A nanobody against an SCP2 domain-containing protein

The surface this nanobody covers lies near the C-terminal end of its target, an SCP2 domain-containing protein from the Bacteroidota/Chlorobiota group, and takes in helices, a strand and adjoining loops. All structures here are predicted, and every verdict on binding is computed from them rather than measured.

The target sequence: MNLNEIKESITKISEKSNKKFNSKLKFIFDDGVIFIDDTKDKIDINNNDCKAECSIKISNDNFHKLIKKELNVSLALINGDIIIEGDMSIAIKIAELFE

The starting nanobody, our first lead: QVQLVETGGGLVQAGGSLRLSCAASGNISSIVLMGWFRQAPGKQRELVAAILITGRTNYADSVKGRFTISRDNTKGSVYLQMNSLKPEDTAVYYCAALTLPPGERQRAYWGRGTQVTVSS

Co-folded model of the target and the binder:
Amino acid sequence: MNLNEIKESITKISEKSNKKFNSKLKFIFDDGVIFIDDTKDKIDINNNDCKAECSIKISNDNFHKLIKKELNVSLALINGDIIIEGDMSIAIKIAELFE
Amino acid sequence: QVQLVETGGGLVQAGGSLRLSCAASGNISSIVLMGWFRQAPGKQRELVAAILITGRTNYADSVKGRFTISRDNTKGSVYLQMNSLKPEDTAVYYCAALTLPPGERQRAYWGRGTQVTVSS
């Protein structure tokens, strides 16, 4: 998946969820960043590399596996295939969106 | 820092049971995930079971219905009840923990492992 395809997938997931996490989250991919600001009435998803309370580093290939439910998240976290920095409560909420 | 010590390994006949224990010490308040992994000679390390601080569990398909992971978050301990053991369960079993201190990057810690040998 390229970064544009990933952004479309995240946007679709956020639209179906209706859940708010009231925070700033950043995904760091091989070819860029997707920044998610859910602190306002309307969620903002863009490619600006802004500061976030939670950052999630994952490869494009592993993100593709994640949305296909082919990636074991616990193993990926332990192996460093997914690297989280910042607020764990945000990371838990986001993990629930991908289930 | 977190230190992990596994106990409970040994030799058991096929169909038997073992209970593995993993005791964590150090800065255990930042542990967000604990789990069991195994590695047989000449094979890659694989997930057996994991448990999040929330209580959510995850199992390898090969052990579902036979193995049960549980935890005591106040002691930083995790347990693996292994029933209906098969020779293919023979491996070194490793305890692992993931920490995520506030505002910091995650870190993974591993125990030294405990041998489980299942004879036919």
């Amino acid at each position: 998946m390229n970064l544009n395809e990933i952004k479309e997938s995240i946007t679709k997931i956020s639209e179906k969820s209706n859940k708010k996490f009231n925070s700033k989250l950043k995904f760091i991919f091989d070819d860029g960043v997707i920044f998610i600001d859910d602190t306002k009435d309307k969620i903002d998803i863009n490619n600006n590399d802004c500061k976030a309370e939670c950052s999630i580093k994952i490869s494009n290939d592993n993100f593709h596996k994640l949305i296909k439910k082919e990636l074991n998240v616990s193993l990926a976290l332990i192996n460093g295939d997914i690297i989280i920095e910042g607020d764990m409560s945000i990371a838990i909420k986001i993990a629930e969106l991908f289930e | 820092q977190v230190q992990l010590v596994e106990t409970g390994g040994g030799l058991v006949q096929a169909g038997g049971s073992l209970r593995l224990s993993c005791a964590a010490s150090g800065n255990i308040s930042s542990i967000v995930l604990m789990g069991w992994f195994r590695q047989a000679p000449g094979k890659q390390r694989e997930l057996v079971a994991a448990i999040l601080i929330t209580g959510r569990t995850n199992y390898a398909d090969s052990v579902k219905g036979r193995f049960t992971i549980s935890r005591d978050n106040t002691k930083g301990s995790v347990y693996l009840q292994m029933n209906s053991l098969k020779p293919e369960d023979t491996a070194v079993y490793y305890c692992a923990a993931l920490t995520l201190p506030p505002g910091e990057r995650q870190r993974a810690y591993w125990g030294r492992g405990t041998q489980v040998t299942v004879s036919s």

Residues are numbered sequentially along each chain, not by an antibody scheme.

R107E reverses the charge of a CDR3 arginine that has no steady contact with the target. Should this variant bind worse than the current lead? No, it is predicted to bind about as well. The glutamate finds no partner either, which probably explains why the charge matters so little.

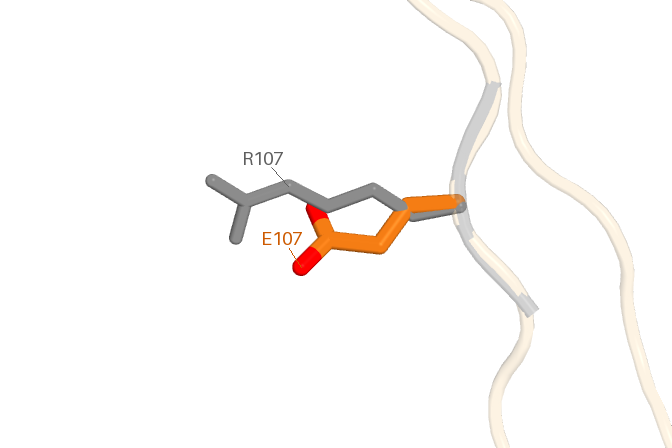
R107E, with no target residue near enough to draw; in close-ups the old side chain is gray, the new one orange and the target's residues blue. Here and below, any dashes link polar atoms that lie close in one sampled model; the description keeps to bonds found in a majority of the models.

L100G removes a CDR3 side chain that rests against the target's Ile84 and Met88. Is it predicted to improve on the current lead? No, it is a step backward. Glycine only grazes Met88, and the binder's Arg105 loses contact with the target's Glu85. The likely costs are less buried hydrophobic surface and a floppier loop.

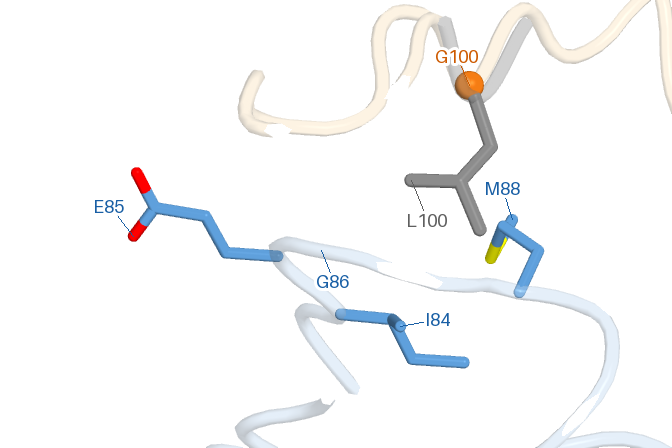
L100G beside the target's Ile84, Glu85, Gly86 and Met88.

E104G alters a CDR3 residue whose backbone hydrogen-bonds to the backbone of the target's Gly86. Is the variant a tighter or a looser binder? Neither; its predicted affinity matches the current lead. The backbone bond survives, so the side chain appears dispensable. Elsewhere, the target's Asn72 trades a hydrogen bond with the binder's Asn58 for contact with the binder's Leu47.

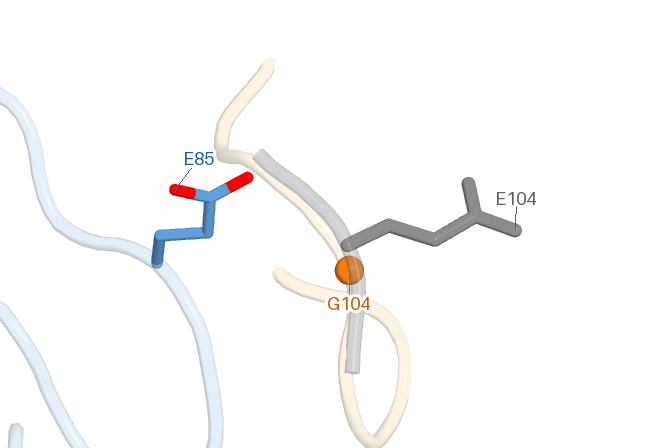
E104G beside the target's Glu85.

E104R puts a positive charge on that same partner of the target's Gly86. Can it out-bind the current lead? No, the prediction is a tie. The backbone bond persists, and arginine forms no salt bridge despite the target's nearby Glu85.

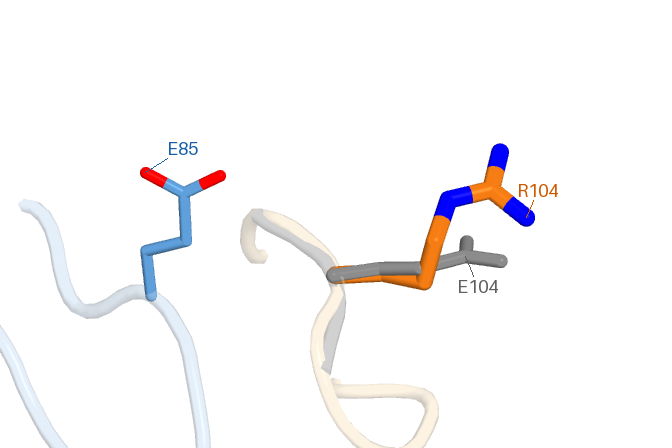
E104R beside the target's Glu85.

L98S places a small polar residue in CDR3, where leucine lies against the target's Leu77 and Ile78. Should binding suffer? Yes, it is predicted to be worse than in the current lead. Serine hardly reaches either residue, and the binder's Gln106 loses its contacts with the target's Ile82 and Ile83. Leucine probably both covers this greasy patch and steadies the loop.

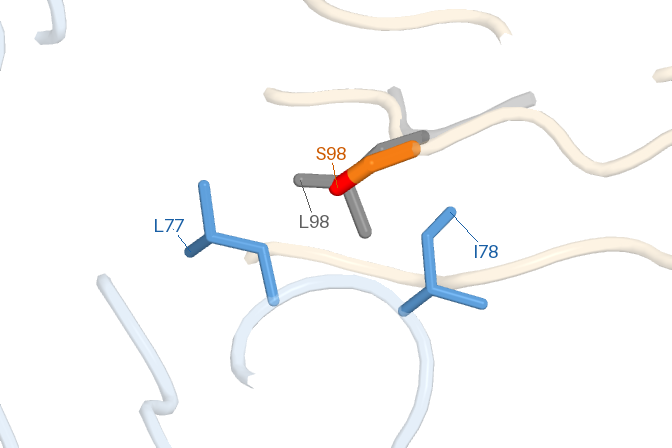
L98S beside the target's Leu77 and Ile78.

A108S adds a hydroxyl to a CDR3 alanine that just brushes the target's Ile78. Is this an improvement? No, the two are computed to be roughly equal. Serine sits against Ile78 and hydrogen-bonds to its backbone. Losses may offset this: the target's Asn72 again swaps the binder's Asn58 for Leu47, and the binder's Arg105 leaves the target's Glu85.

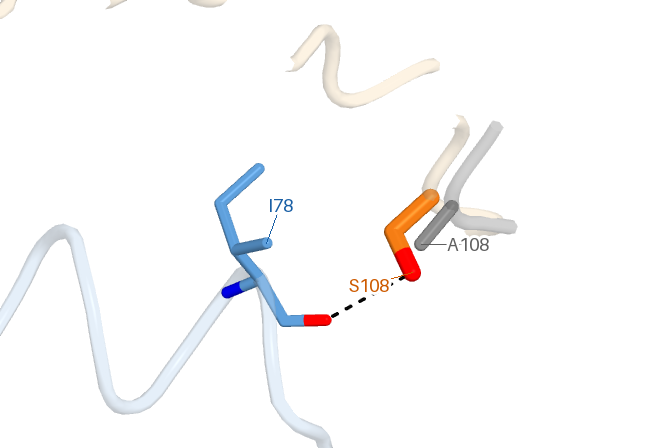
A108S beside the target's Ile78.

V32W enlarges a CDR1 residue that touches the target's Met88. Does that tighten or loosen binding? Neither, by prediction. Tryptophan spreads over the target's Leu77, Ile84, Met88, Ala91 and Ile92, and the contacts do not explain why this wider coverage brings no gain.

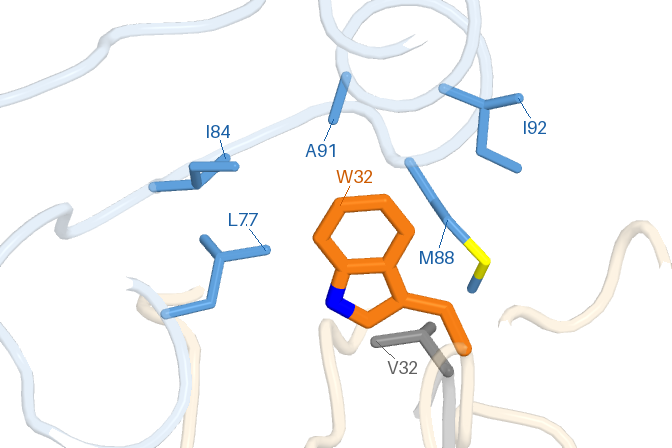
V32W among the target's Leu77, Ile84, Met88, Ala91 and Ile92.

P101L replaces a CDR3 proline that skims the target's Gly86. Can this variant beat the current lead? No, they are expected to tie. Leucine stays just as peripheral, so it probably buries little of its hydrophobic surface.

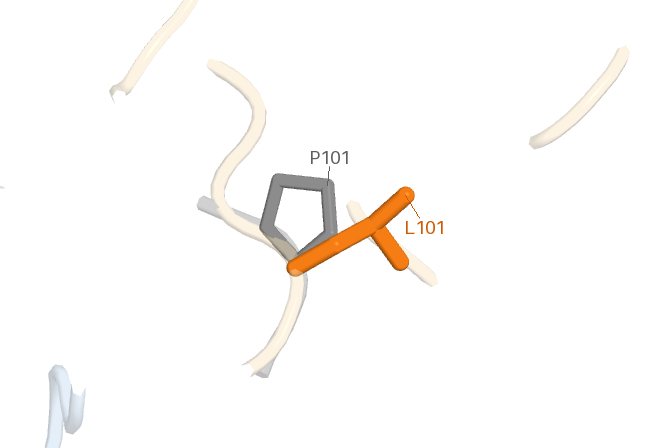
P101L, with no target residue near enough to draw.

L98K returns to the binder's leucine on the target's Leu77 and Ile78, this time with a long, charged side chain. Should it bind worse than the current lead? Yes, the prediction is far worse. No reliable bound arrangement emerges, so new contacts cannot be described. Burying a charge against hydrocarbon is costly, and together with the serine result this suggests that the position needs nonpolar bulk.

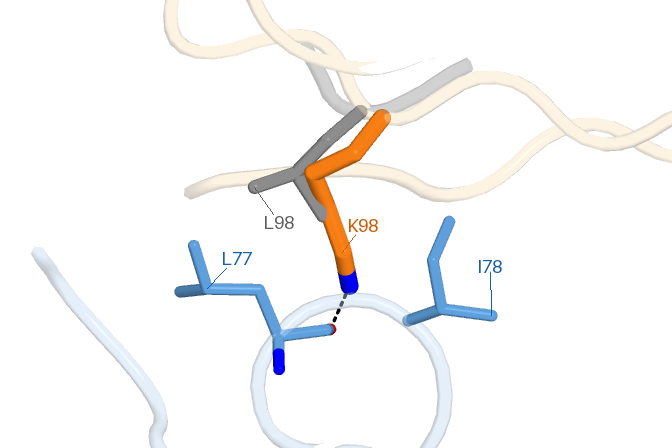
L98K with the target's Leu77 and Ile78.

Q106I changes a well-connected CDR3 residue. The glutamine hydrogen-bonds to the backbone of the target's Leu77, Ile82 and Ile84, leans on Ile83, and also pairs its own backbone with that of Ile84. Is the variant predicted to be an improvement? No, it is a large step backward. The complex cannot be modelled with confidence. Isoleucine's side chain offers no hydrogen bonds, so it may leave the target's backbone groups buried without a partner.

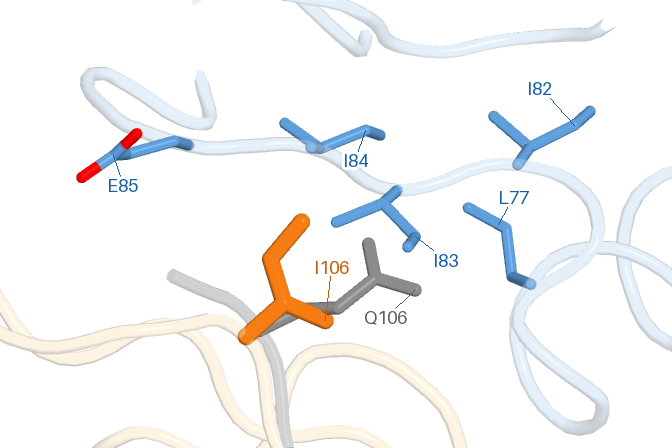
Q106I laid onto the earlier design's pose, with the target's Leu77 and Ile82 through Glu85.

L33S shortens a CDR1 leucine that contacts the target's Ser74 and Ile78. Is it tighter or looser than the current lead? Looser, according to the prediction. Serine keeps no steady contact, and the target's Asn72 again shifts from the binder's Asn58 to Leu47. That shift also occurs in neutral variants, so the lost leucine packing is the likelier cause.

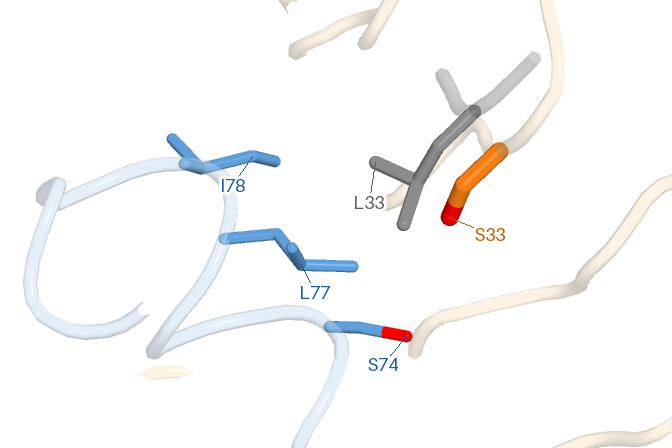
L33S beside the target's Ser74, Leu77 and Ile78.

Q106T revisits the binder's glutamine that bonds to the backbone of the target's Leu77, Ile82 and Ile84. Can it out-bind the current lead? Yes, by a wide predicted margin, and it becomes the current lead. Threonine concentrates on Ile84, keeping the backbone pairing, bonding to that backbone through its side chain and packing against the residue. The glutamine's other contacts go, as do the bonds from the binder's Asn58 and Glu104 to the target's Asn72 and Gly86. Threonine and isoleucine are both branched near the backbone, so their opposite outcomes suggest that the hydroxyl or the smaller size matters. A compact polar group may fit this strand more snugly than glutamine does.

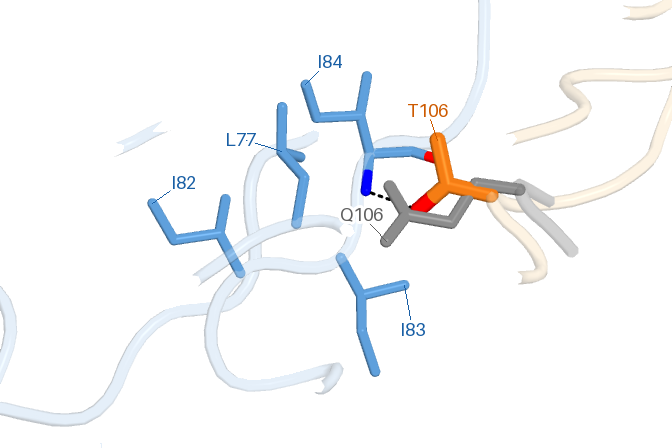
Q106T beside the target's Leu77, Ile82, Ile83 and Ile84.

R56K, made on the lead that now carries Q106T, replaces a CDR2 arginine that forms a salt bridge with the target's Glu99. Should it bind worse? No, it is expected to bind about the same. Lysine makes only glancing contact with the target's Glu96 and Glu99. Either the bridge contributes little or a nearby positive charge is enough.

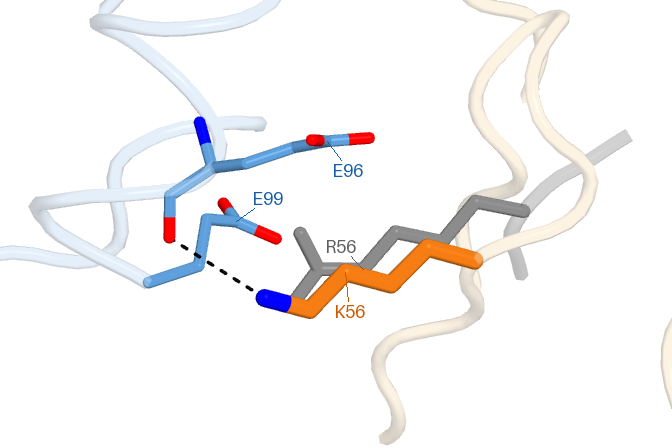
R56K beside the target's Glu96 and Glu99.

E104M swaps out the CDR3 glutamate, which now only skirts the target's Ile84, Glu85 and Gly86. Does it improve on the current lead? No, the prediction is roughly equal. Methionine is just as loosely engaged, in keeping with the indifference this position shows to glycine and arginine.

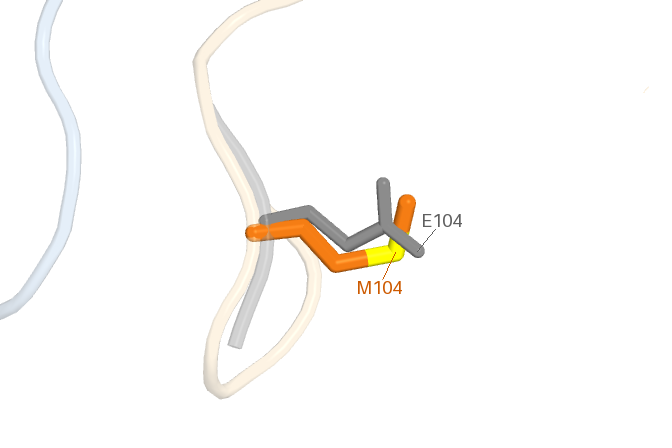
E104M, with no target residue near enough to draw.

T54V exchanges a hydroxyl for a methyl group on a CDR2 residue that lightly touches the target's Ile92. Is binding tighter or looser? Neither; the computed affinity matches the current lead. Valine has nearly the same shape and gets no closer, so its greasier surface seems to go unused.

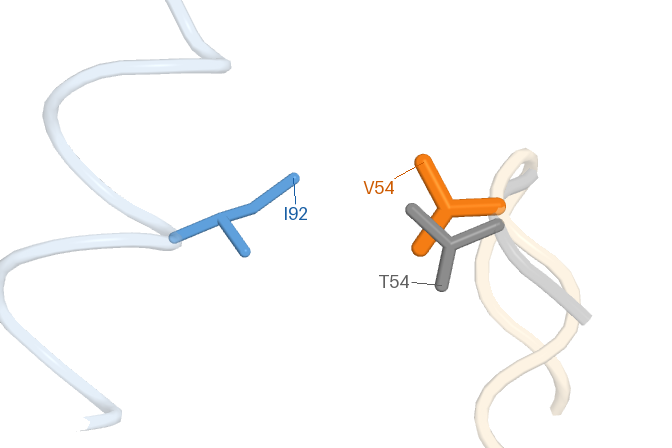
T54V beside the target's Ile92.

R105K alters a CDR3 arginine that lies along the target's Ile83 and Glu85, close to the like charge of the target's Lys57. Can it outdo the current lead? No, it ties in the prediction. Lysine keeps both packing contacts and no longer sits close to Lys57, but any relief of repulsion appears too small to matter.

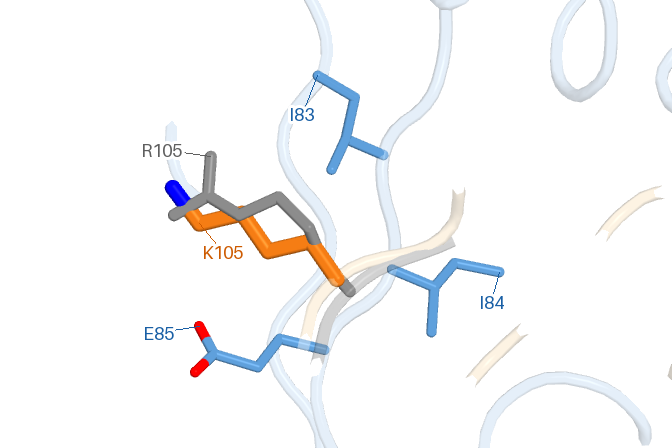
R105K beside the target's Ile83, Ile84 and Glu85.

L52W puts a large aromatic residue in CDR2, where leucine has no steady contact with the target. Should this variant bind worse than the current lead? No, it is predicted to bind better, and it takes over as the current lead. Tryptophan reaches the target's Leu77, Ile92, Ala95 and Glu99, and hydrogen-bonds to Glu99. Its ring probably fills space that leucine leaves open, covering nonpolar surface while its NH serves a polar neighbor.

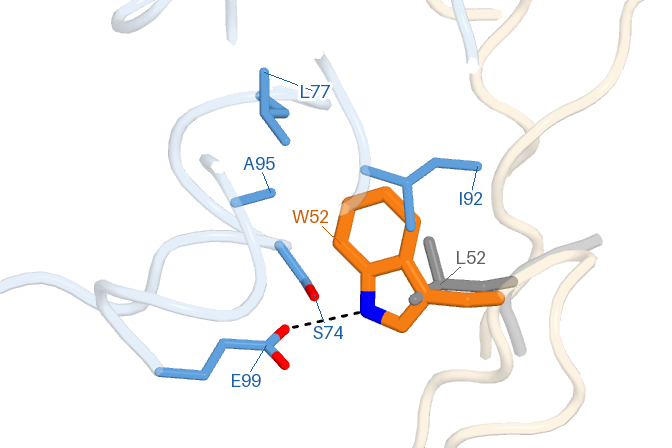
L52W among the target's Ser74, Leu77, Ile92, Ala95 and Glu99.

S30P, made on the lead carrying Q106T+L52W, stiffens CDR1 at a serine that grazes the target's Met88. Is it predicted to be an improvement? No, it is roughly equal. Proline touches Met88 just as faintly, suggesting that this position contributes little.

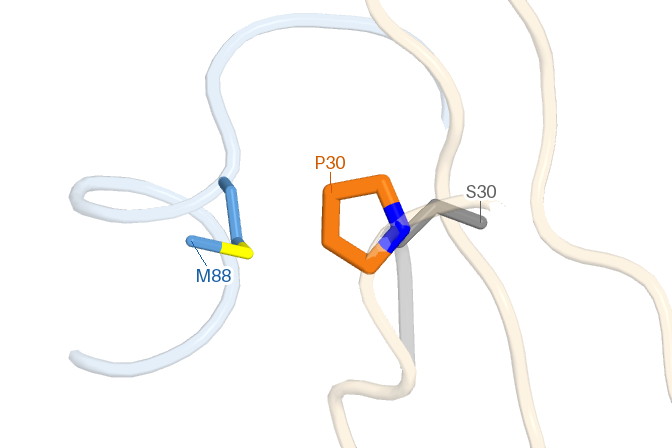
S30P beside the target's Met88.

The best design overall is Q106T+L52W, which has a confidently modelled interface and is predicted to bind far better than the starting nanobody.

Its sequence: QVQLVETGGGLVQAGGSLRLSCAASGNISSIVLMGWFRQAPGKQRELVAAIWITGRTNYADSVKGRFTISRDNTKGSVYLQMNSLKPEDTAVYYCAALTLPPGERTRAYWGRGTQVTVSS

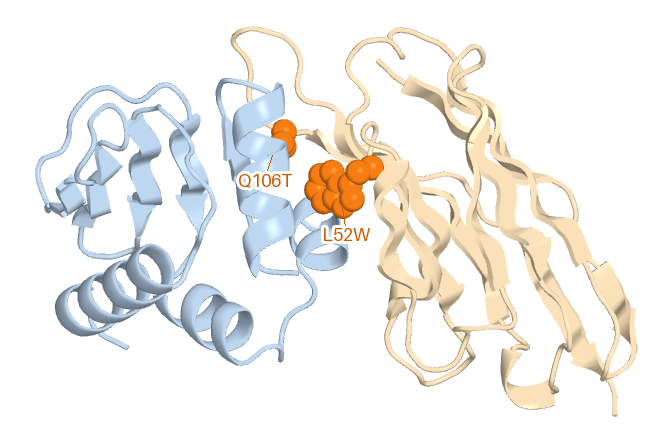
The whole final complex, with the target in pale blue, the binder in pale orange and the side chains that differ from the start as orange spheres.

For this target, the predictions favor hydrophobic cover over its helical residues Leu75, Leu77, Ile78 and Met88. The binder supplies this through Leu98 and Leu100, along with Val32, Ala96 and the framework's Phe37 and Trp110, while its Leu33 rests on the target's Ser74. Avoid shrinking the binder's Leu33, Leu98 or Leu100 to serine or glycine, and above all avoid a charge such as lysine at 98.

The target's strand at Ile84 favors a compact hydrogen-bonding partner at binder position 106, where threonine does best and isoleucine does very poorly. The surface around the target's Ile92, Ala95 and Glu99 favors tryptophan at binder position 52; in the final design, the binder's Ile53, Thr54 and Arg56 also help cover the stretch from Ile92 to Glu99. Extra bulk alone is not enough, as tryptophan at binder position 32 shows, and the mutations tried at binder positions 30, 54, 56, 101, 104, 105, 107 and 108 leave predicted binding about where it was.